# Fitting a helical minibinder to M6_Spy0643

The target is the UPF0342 protein M6_Spy0643 from Bacillota, or possibly one domain of it: MSQEIYDYANQLERAVRALPEYQKVLEVKEAIQADASASQLFDEFVAMQEKIQGMMQSGQMPTAEEQTSIQELSQKIEANDQLKAYFEAQQALSVYMSDIERIVFAPLKDLVK

The starting binder has 93 residues: MRRRRRRRRRRFLRIMRRYVRLFRNLFRKANRGGQNNKVFLLFLLYLVRYARRLVRRALQEQIDDHDDEDEEEIIEIENALHELILRIRKKLR

In silico complex, binder last:
């Protein structure tokens, strides 16, 4: 029985990878990697995400300057068609991921009621 | 050992409350700007979901420790993050 739950998890992984939304993200990411200016801007955005995530884990708050930098970087991305398409595709995929998370974690949430 | 994990968890929860306030403030500013801010809202959504994942991890830790001292606070924070996720998604539609 416990091995069965991991088999389901592996099947879910395969199903996610098979989503057209997942494939679209891969396609646009490949196009970004082939464009030097888009790739550089994408790397800056990823680095900012990782920085803020690390700050959450270490108990630090972003400064007002860092918050402003996030907004400025977001506007640069909004002006780039390939990067905009990437984040729109990520949004579509995130709907599936959010629903999966809600379903998977419902039992844990029920245990604390 | 349980006392040290509890103090670390309490510090973590204090930080998450500050992040909830920060996220709400950033969302409010994005709603008032009138500028194209879809990418910023998506970035914010990603961060809020990440924070919720961390809070859920703290909930699992408490269950594993058979410790319910912080249960209500963890649930309150998780609910606040969930509500914000829904609001951001509604704005993105």
């Amino acid at each position: 029985m416990s091995q069965e739950i991991y088999d389901y998890a592996n099947q879910l992984e395969r199903a996610v990878r098979a989503l057209p939304e997942y494939q679209k993200v891969l396609e646009v990411k490949e196009a970004i990697q082939a464009d030097a200016s888009a790739s550089q801007l994408f790397d800056e955005f990823v680095a900012m995400q990782e920085k803020i995530q690390g700050m959450m884990q270490s108990g630090q708050m972003p400064t007002a300057e860092e918050q402003t930098s996030i907004q400025e970087l977001s506007q640069k991305i909004e002006a780039n068609d390939q990067l905009k398409a990437y984040f729109e595709a990520q949004q579509a995929l995130s709907v599936y991921m959010s629903d999966i998370e809600r379903i998977v974690f419902a039992p844990l949430k029920d245990l604390v009621k | 050992m349980r006392r040290r994990r509890r103090r670390r968890r309490r510090r973590f929860l204090r930080i998450m409350r500050r992040y909830v306030r920060l996220f709400r403030n950033l969302f409010r500013k994005a709603n008032r700007g009138g500028q194209n801010n879809k990418v910023f809202l998506l970035f914010l959504l990603y961060l809020v979901r990440y924070a919720r994942r961390l809070v859920r991890r703290a909930l699992q830790e408490q269950i594993d420790d058979h410790d319910d001292e912080d249960e209500e606070e963890i649930i309150e924070i998780e609910n606040a993050l969930h509500e914000l996720i829904l609001r951001i998604r509604k704005k993105l539609r």

The site is long and mostly helical. The binder's first helix meets the target's Met56 and the loop from Gly59 to Pro62. Its second helix crosses a hydrophobic patch that includes target Phe45, Ile52, Ile70 and Phe87, then joins the third along a stretch of mixed charged and nonpolar target residues, from Glu101 to Val112.

All structures and outcomes here are computed, with each change judged from a predicted interface and nothing measured. Each design alters the best sequence so far, called the working design.

## 1. Y46N and L47F

In the binder's second helix, Tyr46 rests on target Gln49, and Leu47 on target Ile52 and Met56. Is this pair of replacements a gain or a loss for binding?

A predicted gain, and both enter the working design. Asn46 hydrogen-bonds to target Gln49, while Phe47 keeps leucine's partners and adds target Met48 and Ile70. The larger ring may fill the hydrophobic patch more completely, though the credit cannot be divided between the two replacements.

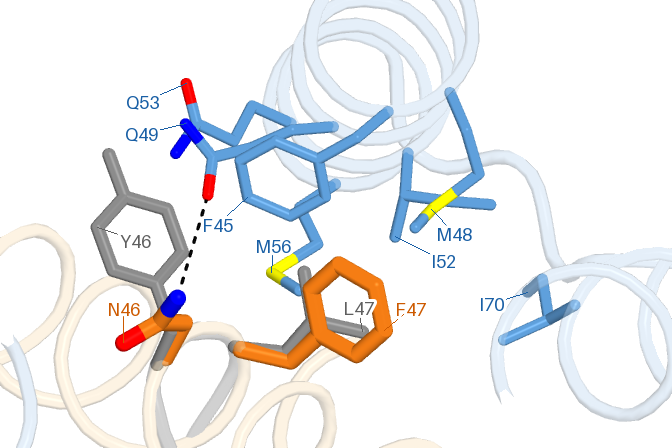
Y46N and L47F near target Met48, Gln49, Ile52 and Ile70, with old side chains in gray, new ones in orange and target residues in blue. Here and below, any dashes link polar atoms that lie close in one sampled model; some don't hold up in repeat predictions, and the text doesn't count them.

## 2. F40Y

Binder Phe40 lies against target Ile70, Gln71 and Ser74. Does a tyrosine here outperform the working design?

No, predicted binding is on par, and Phe40 stays. Tyrosine touches the same residues, and its hydroxyl gains no hydrogen bond to the target, so the ring is probably doing the same job.

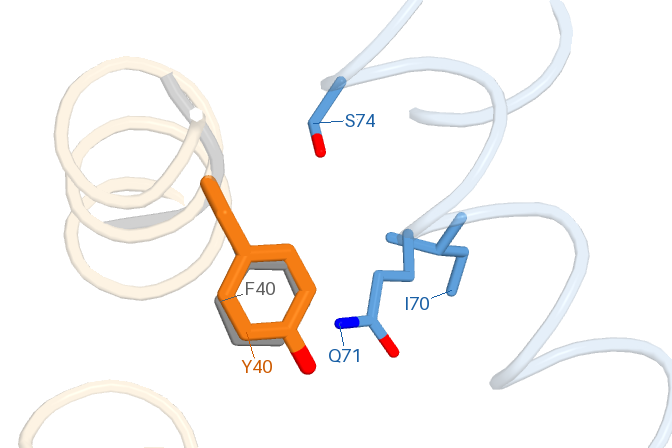
F40Y beside target Ile70, Gln71 and Ser74.

## 3. Y19W

Tyr19, in the binder's first helix, contacts target Met56, Gln60, Met61 and Pro62, and hydrogen-bonds to that glutamine's backbone. Is tryptophan worth trying?

Not for binding, where no change is expected, so Tyr19 remains. Trp19 preserves those interactions and reaches target Ile52 and Met55 too. The contacts do not explain why the wider coverage brings no benefit.

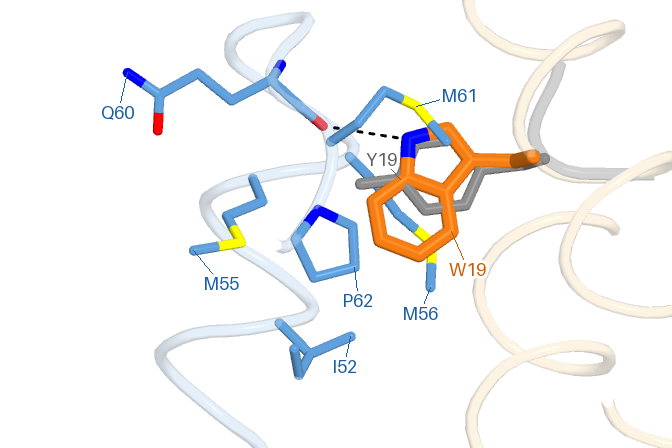
Y19W among target Ile52, Met55, Met56, Gln60, Met61 and Pro62.

## 4. F43I and Y50F

Binder Phe43 is surrounded by target Phe45, Met48, Ile70, Leu73, Ser74, Ile77 and Phe87. Binder Tyr50 touches target Gln53, Met56 and Gln57, hydrogen-bonding to the last. Is the effect of these replacements on affinity positive, negative or null?

Null, as modelled, and neither is kept. Ile43 holds on to target Phe45, Met48, Ser74 and Phe87, while Phe50 keeps its neighbours but loses the hydrogen bond. Both positions remain hydrophobic, which may be enough.

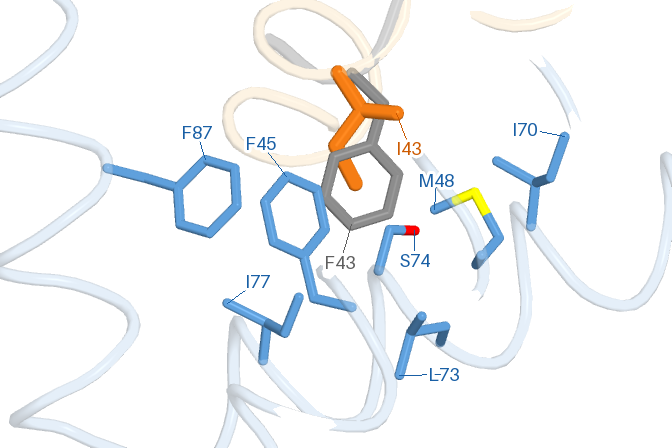
F43I amid target Phe45, Met48, Ile70, Leu73, Ser74, Ile77 and Phe87.

## 5. L42I

Leu42, in the binder's second helix, leans on target Phe87 and Gln91. What should its isomer, isoleucine, do to complex formation?

Complex formation is predicted to be favoured, and Ile42 joins the working design. Its partners are the same, but nearby, binder Asn46 moves its hydrogen bond from target Gln49 to Gln90, and binder Phe47 trades target Ile70 for Gln49. Branching closer to the backbone may seat the helix a little differently against the target.

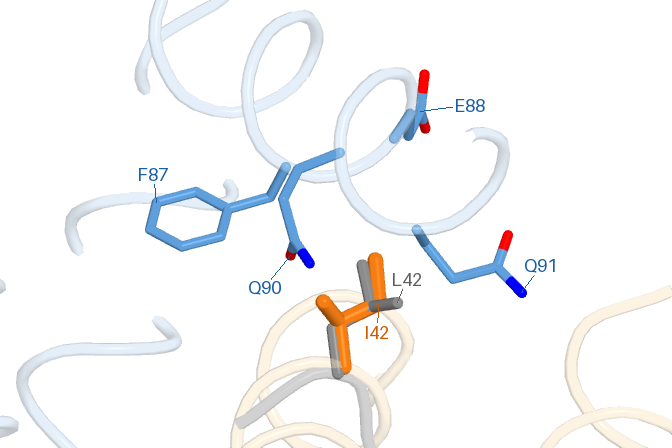
L42I beside target Phe87, Glu88, Gln90 and Gln91.

## 6. K38W and F43A

Binder Lys38 only grazes target Glu78 and Glu88, whereas binder Phe43 fills the pocket lined by target Phe45, Ile77 and Phe87. Would enlarging one and shrinking the other help or hurt binding?

The prediction is a loss, and the design is dropped. Trp38 touches target Glu88 and Gln91 and gains a backbone hydrogen bond with target Glu78, but Ala43 reaches only target Phe45. An emptied pocket is a plausible cause, although tryptophan may contribute.

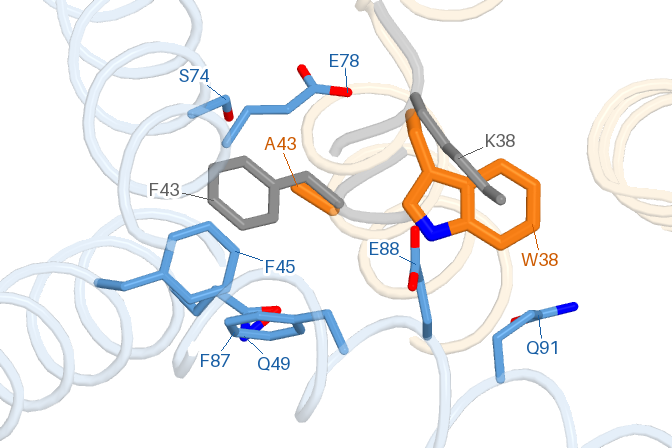
K38W and F43A with target Phe45, Glu78, Phe87, Glu88 and Gln91.

## 7. K38H and I42T

Binder Lys38 sits at the fringe of the interface, and binder Ile42 meets target Phe87 and Gln91. Do histidine and threonine beat the working design?

No, they are predicted to underperform, and neither is retained. His38 makes a backbone hydrogen bond with target Glu78, while Thr42 keeps target Phe87 but loses Gln91. Threonine branches like isoleucine but is smaller and more polar, so it may cover this surface less well. The effect of histidine cannot be separated out.

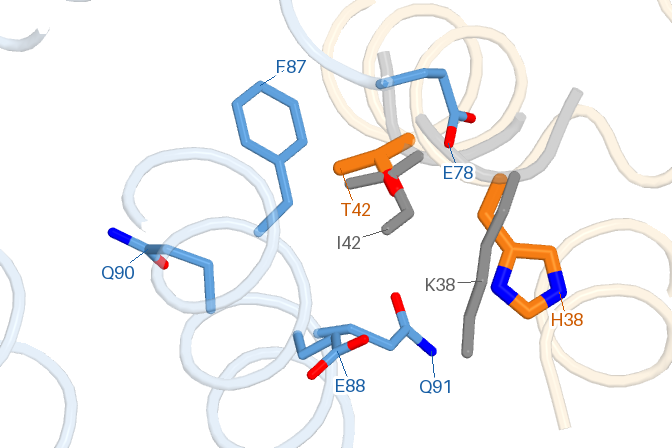
K38H and I42T near target Glu78, Phe87 and Gln91.

## 8. R56L

Farther along the second helix, binder Arg56 touches target Phe105 and sits close to another positive charge, target Arg102. Is leucine worthwhile?

No change in binding is expected, so Arg56 stays. Leu56 keeps the contact with target Phe105 and removes the like-charge pairing, while binder Leu59 and Glu78 shift their packing from target Phe105 to Lys109. The repulsion may be mild, or those shifts may offset its relief.

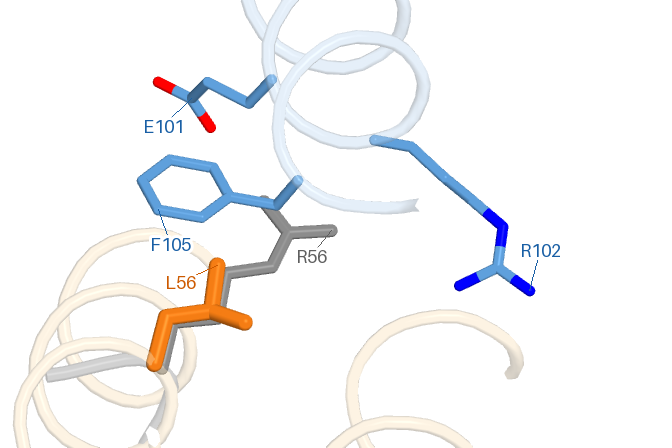
R56L beside target Glu101, Arg102 and Phe105.

## 9. Y19W with Ile42 in place

Binder Tyr19 still lies against target Met56 and the adjoining loop. In the current working design, is tryptophan's effect on affinity positive, negative or null?

The computed effect is null, and tyrosine is retained. Trp19 again adds target Ile52 and Met55 and preserves the backbone hydrogen bond. Tyrosine perhaps already supplies what this loop needs.

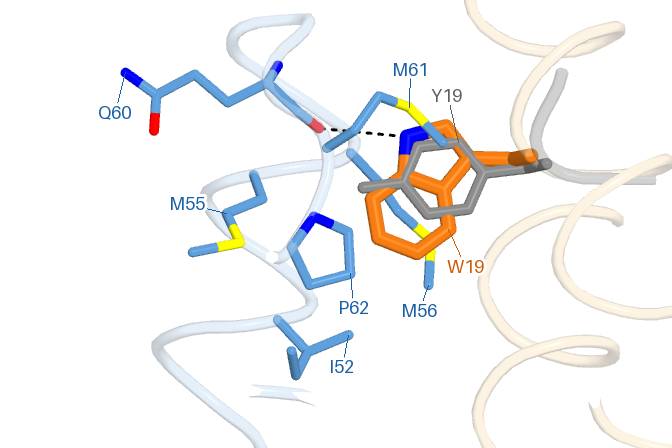
Y19W against target Ile52, Met55, Met56 and Gln60 to Pro62.

## 10. Q35R

Gln35, in a binder loop, just brushes target Gln71 and Gln75. How should arginine affect complex formation?

It is predicted to leave complex formation unaffected and is not adopted. Arg35 makes no consistent contact with the target, which suggests that the added charge has little to work with.

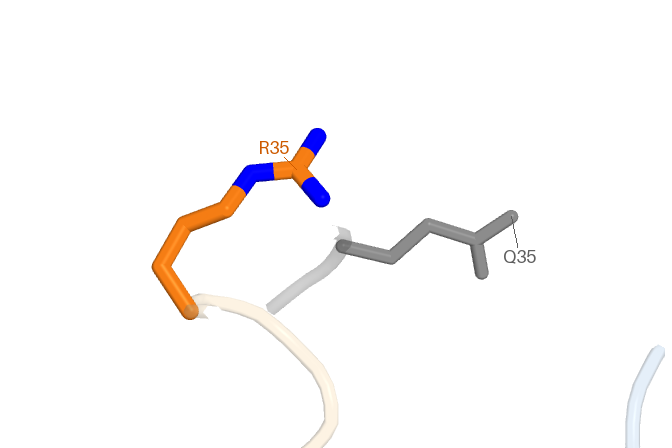
Q35R with the old binder laid onto the new pose, and no target residue near enough to draw.

## 11. F47M and Q62E

Binder Phe47 contacts target Met48, Gln49, Ile52 and Met56, while binder Gln62 has no lasting target partner. Do these replacements add up to a gain or a loss?

A loss in predicted binding, so the working design stands. Met47 gives up target Met48 for Gln53, and neighbouring binder Phe43 loses target Leu73, Ser74 and Ile77. Glu62 remains out of contact. A flexible methionine may support this hydrophobic cluster less well than a rigid ring, though the new charge at 62 could also matter.

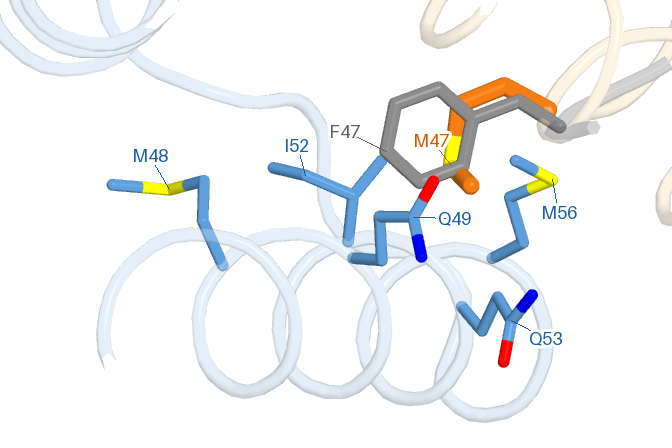
F47M among target Met48, Gln49, Ile52, Gln53 and Met56.

## 12. F40Y with Ile42 in place

Binder Phe40 continues to cover target Ile70, Gln71 and Ser74. Is it fair to say that tyrosine outperforms it in this setting?

No, the two are predicted to bind about equally, and Phe40 is kept. Tyr40 has the same neighbours, suggesting that the site accepts a hydroxyl without making use of it.

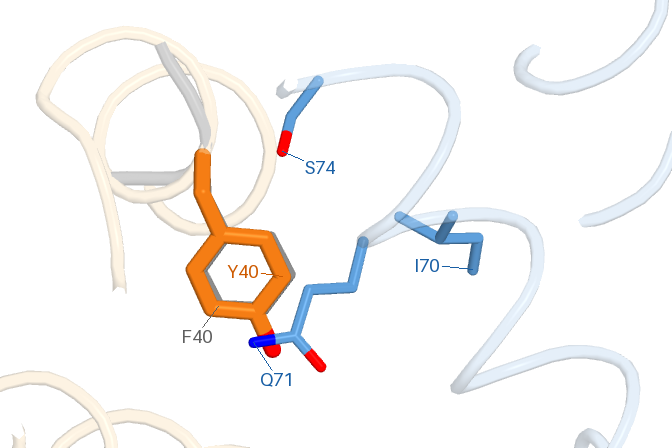
F40Y against target Ile70, Gln71 and Ser74.

## 13. Y19Q and E78L

Binder Tyr19 covers target Met56 and the loop through Pro62. The binder's own Glu78, in its third helix, forms salt bridges with target Arg102 and Lys109 and touches Phe105. Is this pair worth making?

Probably not: binding is predicted to fall sharply, and both are discarded. Gln19 retains the hydrogen bond and touches target Met56 and Met61, but no longer packs against target Gln60 or Pro62. Leu78 has no stable target contact. The missing ring, the missing salt bridges or both could account for the large drop.

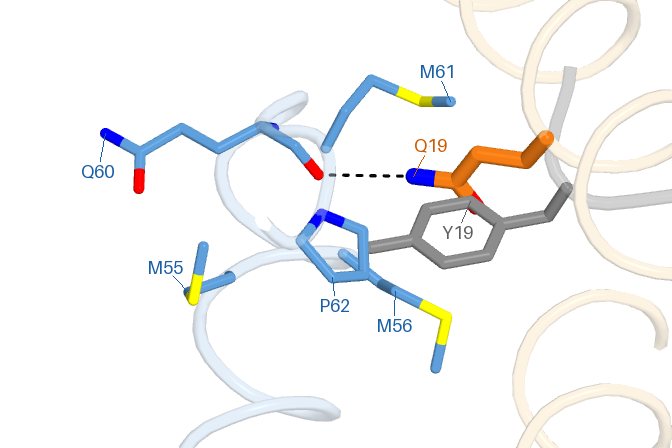
Y19Q near target Met55, Met56, Gln60, Met61 and Pro62.

## 14. K38H and I42H

Binder Lys38 skims target Glu78 and Glu88, and binder Ile42 rests on target Phe87 and Gln91. Is histidine at both positions positive, negative or null for affinity?

Negative, by prediction, so the working design is unchanged. His38 has the backbone hydrogen bond with target Glu78, and His42 keeps isoleucine's partners, but binder Phe43 loses target Ser74 and Ile77. A flat, polar ring at 42 may disturb the adjacent packing. However, this design shares K38H with design 7, so that replacement could underlie both losses.

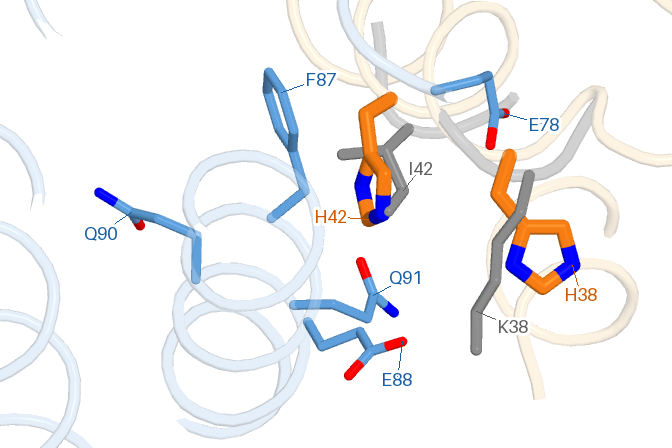
K38H and I42H beside target Glu78, Phe87, Glu88 and Gln91.

## 15. F43L

Binder Phe43 spans the target pocket from Phe45 and Met48 to Ile70, Leu73 and Ile77. What is the forecast for complex formation with leucine?

It is predicted to be unaffected, and Phe43 remains. Leu43 contacts target Phe45, Met48, Ser74 and Phe87, just as isoleucine does in design 4. A medium-sized hydrophobic side chain seems sufficient here.

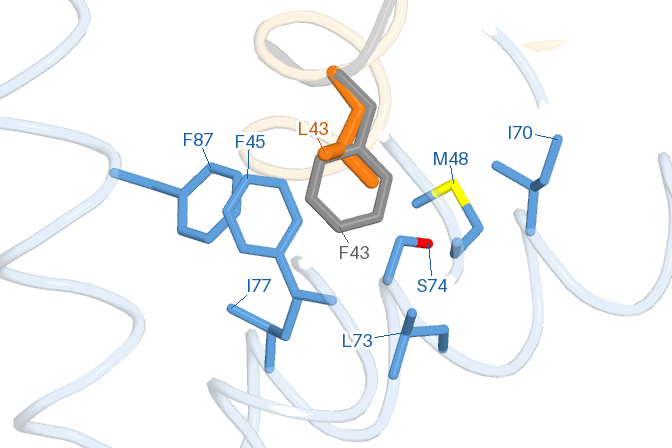
F43L surrounded by target Phe45, Met48, Ile70, Leu73, Ser74, Ile77 and Phe87.

## 16. Y19W and R56L

Binder Tyr19 meets the target loop, and binder Arg56 lies by target Arg102 and Phe105. Taken together, are these replacements a gain or a loss?

Seemingly a wash for predicted binding, and neither is carried forward. Trp19 adds target Ile52 and Met55, while Leu56 stays on target Phe105. Each behaves as it does alone, as might be expected at separate parts of the site.

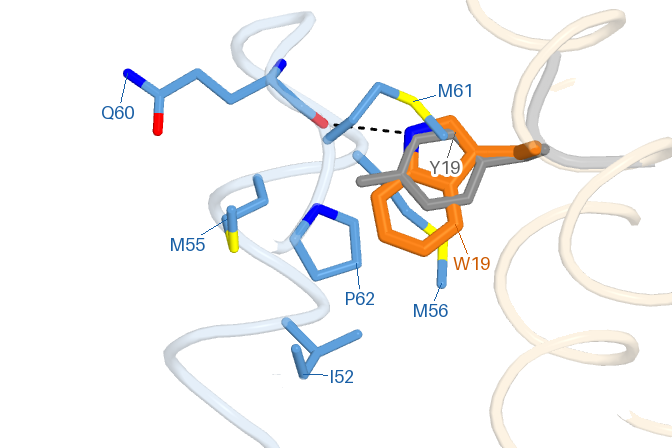
Y19W with target Ile52, Met55, Met56 and Met61.

## 17. A51L

Ala51, in the binder's second helix, scarcely reaches target Met56. Does the longer leucine outperform it?

No, modelled binding is comparable, so Ala51 stays. Leu51 does settle against target Met56. That methionine already touches binder Tyr19, Phe23, Phe47 and Tyr50, so there may be little left to gain by covering it further.

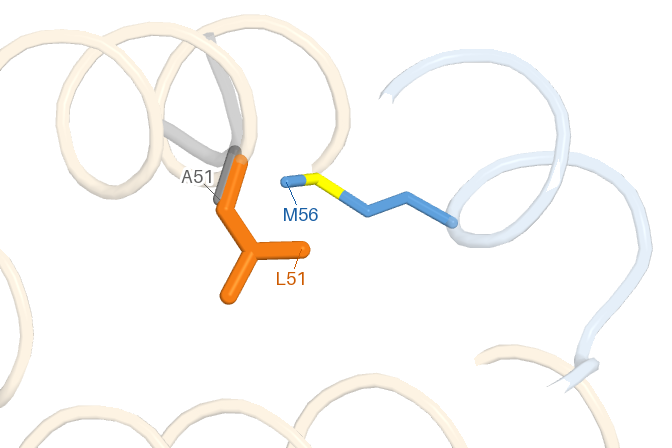
A51L next to target Met56.

## 18. Y19W and K38R

Binder Tyr19 hydrogen-bonds to the target loop, while binder Lys38 makes only glancing contact with target Glu78 and Glu88. Are tryptophan and arginine worth it?

Not for binding, which is expected to hold level, and the working design stays. Trp19 makes its familiar extra contacts. Arg38 forms a salt bridge with target Glu88 and a backbone hydrogen bond with target Glu78. At the rim of an interface, competition from water may leave such bonds with little net value.

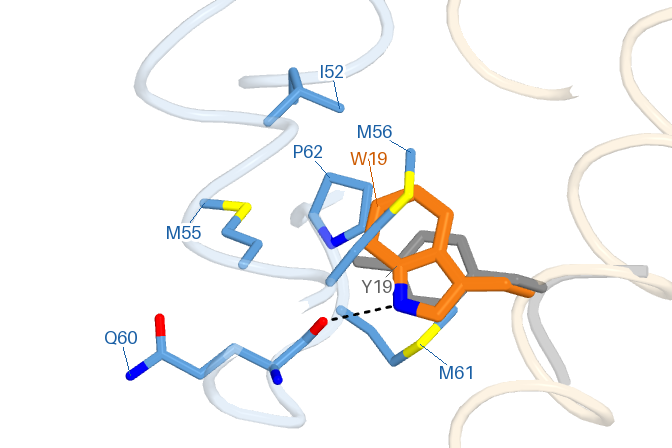
Y19W alongside target Ile52, Met55, Met56 and Pro62.

## 19. H82E

His82, in the binder's third helix, touches and hydrogen-bonds to target Arg102. Is glutamate's effect on affinity positive, negative or null?

Null in the prediction, and His82 is retained. Glu82 forms a salt bridge with target Arg102, which no longer sits close to binder Arg52 and Arg56. Exchanging one polar interaction for another may be a roughly even trade.

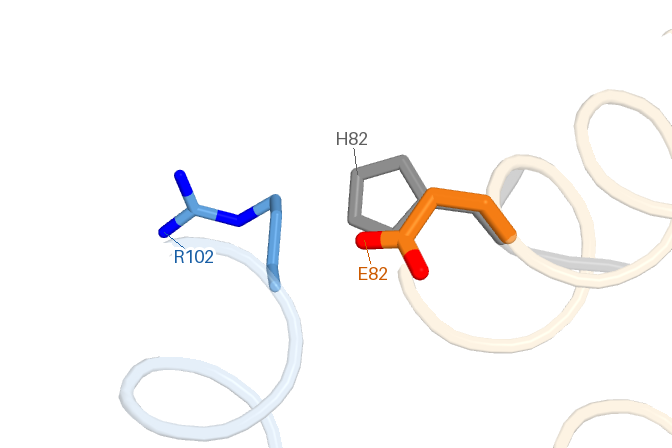
H82E facing target Arg102.

## What this target wants from a binder

The best overall is design 5, which carries L42I, Y46N and L47F and is predicted to bind far better than the start: MRRRRRRRRRRFLRIMRRYVRLFRNLFRKANRGGQNNKVFLIFLLNFVRYARRLVRRALQEQIDDHDDEDEEEIIEIENALHELILRIRKKLR

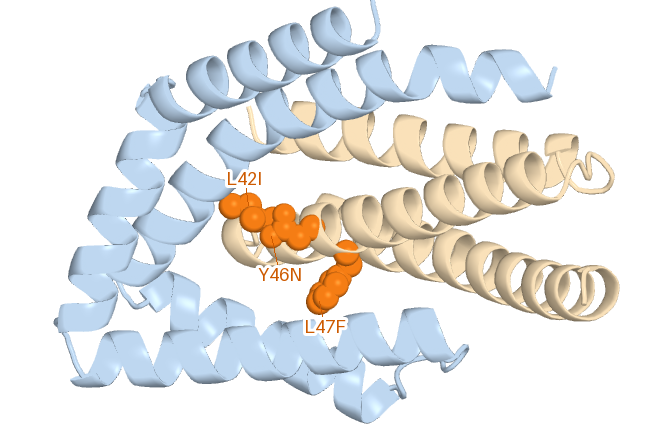
The final complex, with the target in pale blue, the binder in pale orange and side chains that differ from the start as orange spheres.

The predictions favour well-fitted hydrophobic side chains on the binder's second helix. Isoleucine at 42, against target Phe87 and Gln91, is the only improvement isolated to a single replacement. Phenylalanine at 47, over target Met48, Ile52 and Met56, is favoured together with a hydrogen-bonding asparagine at 46. Binder position 43 accepts phenylalanine or leucine, and isoleucine alongside Y50F, while 40 takes phenylalanine or tyrosine.

Elsewhere, the predictions favour keeping an aromatic hydrogen-bond donor at binder position 19, against the target loop, and glutamate at binder position 78, paired with target Arg102 and Lys109. Giving up both brings the largest predicted loss.

They also argue against alanine at binder position 43, methionine at 47, and threonine or histidine at 42, although each comes with a second replacement that may share the blame. Extra bulk at 19 or 51 and new salt bridges from 38 or 82 bring no predicted gain, so a closer fit in the central hydrophobic patch looks more promising than simply adding contacts.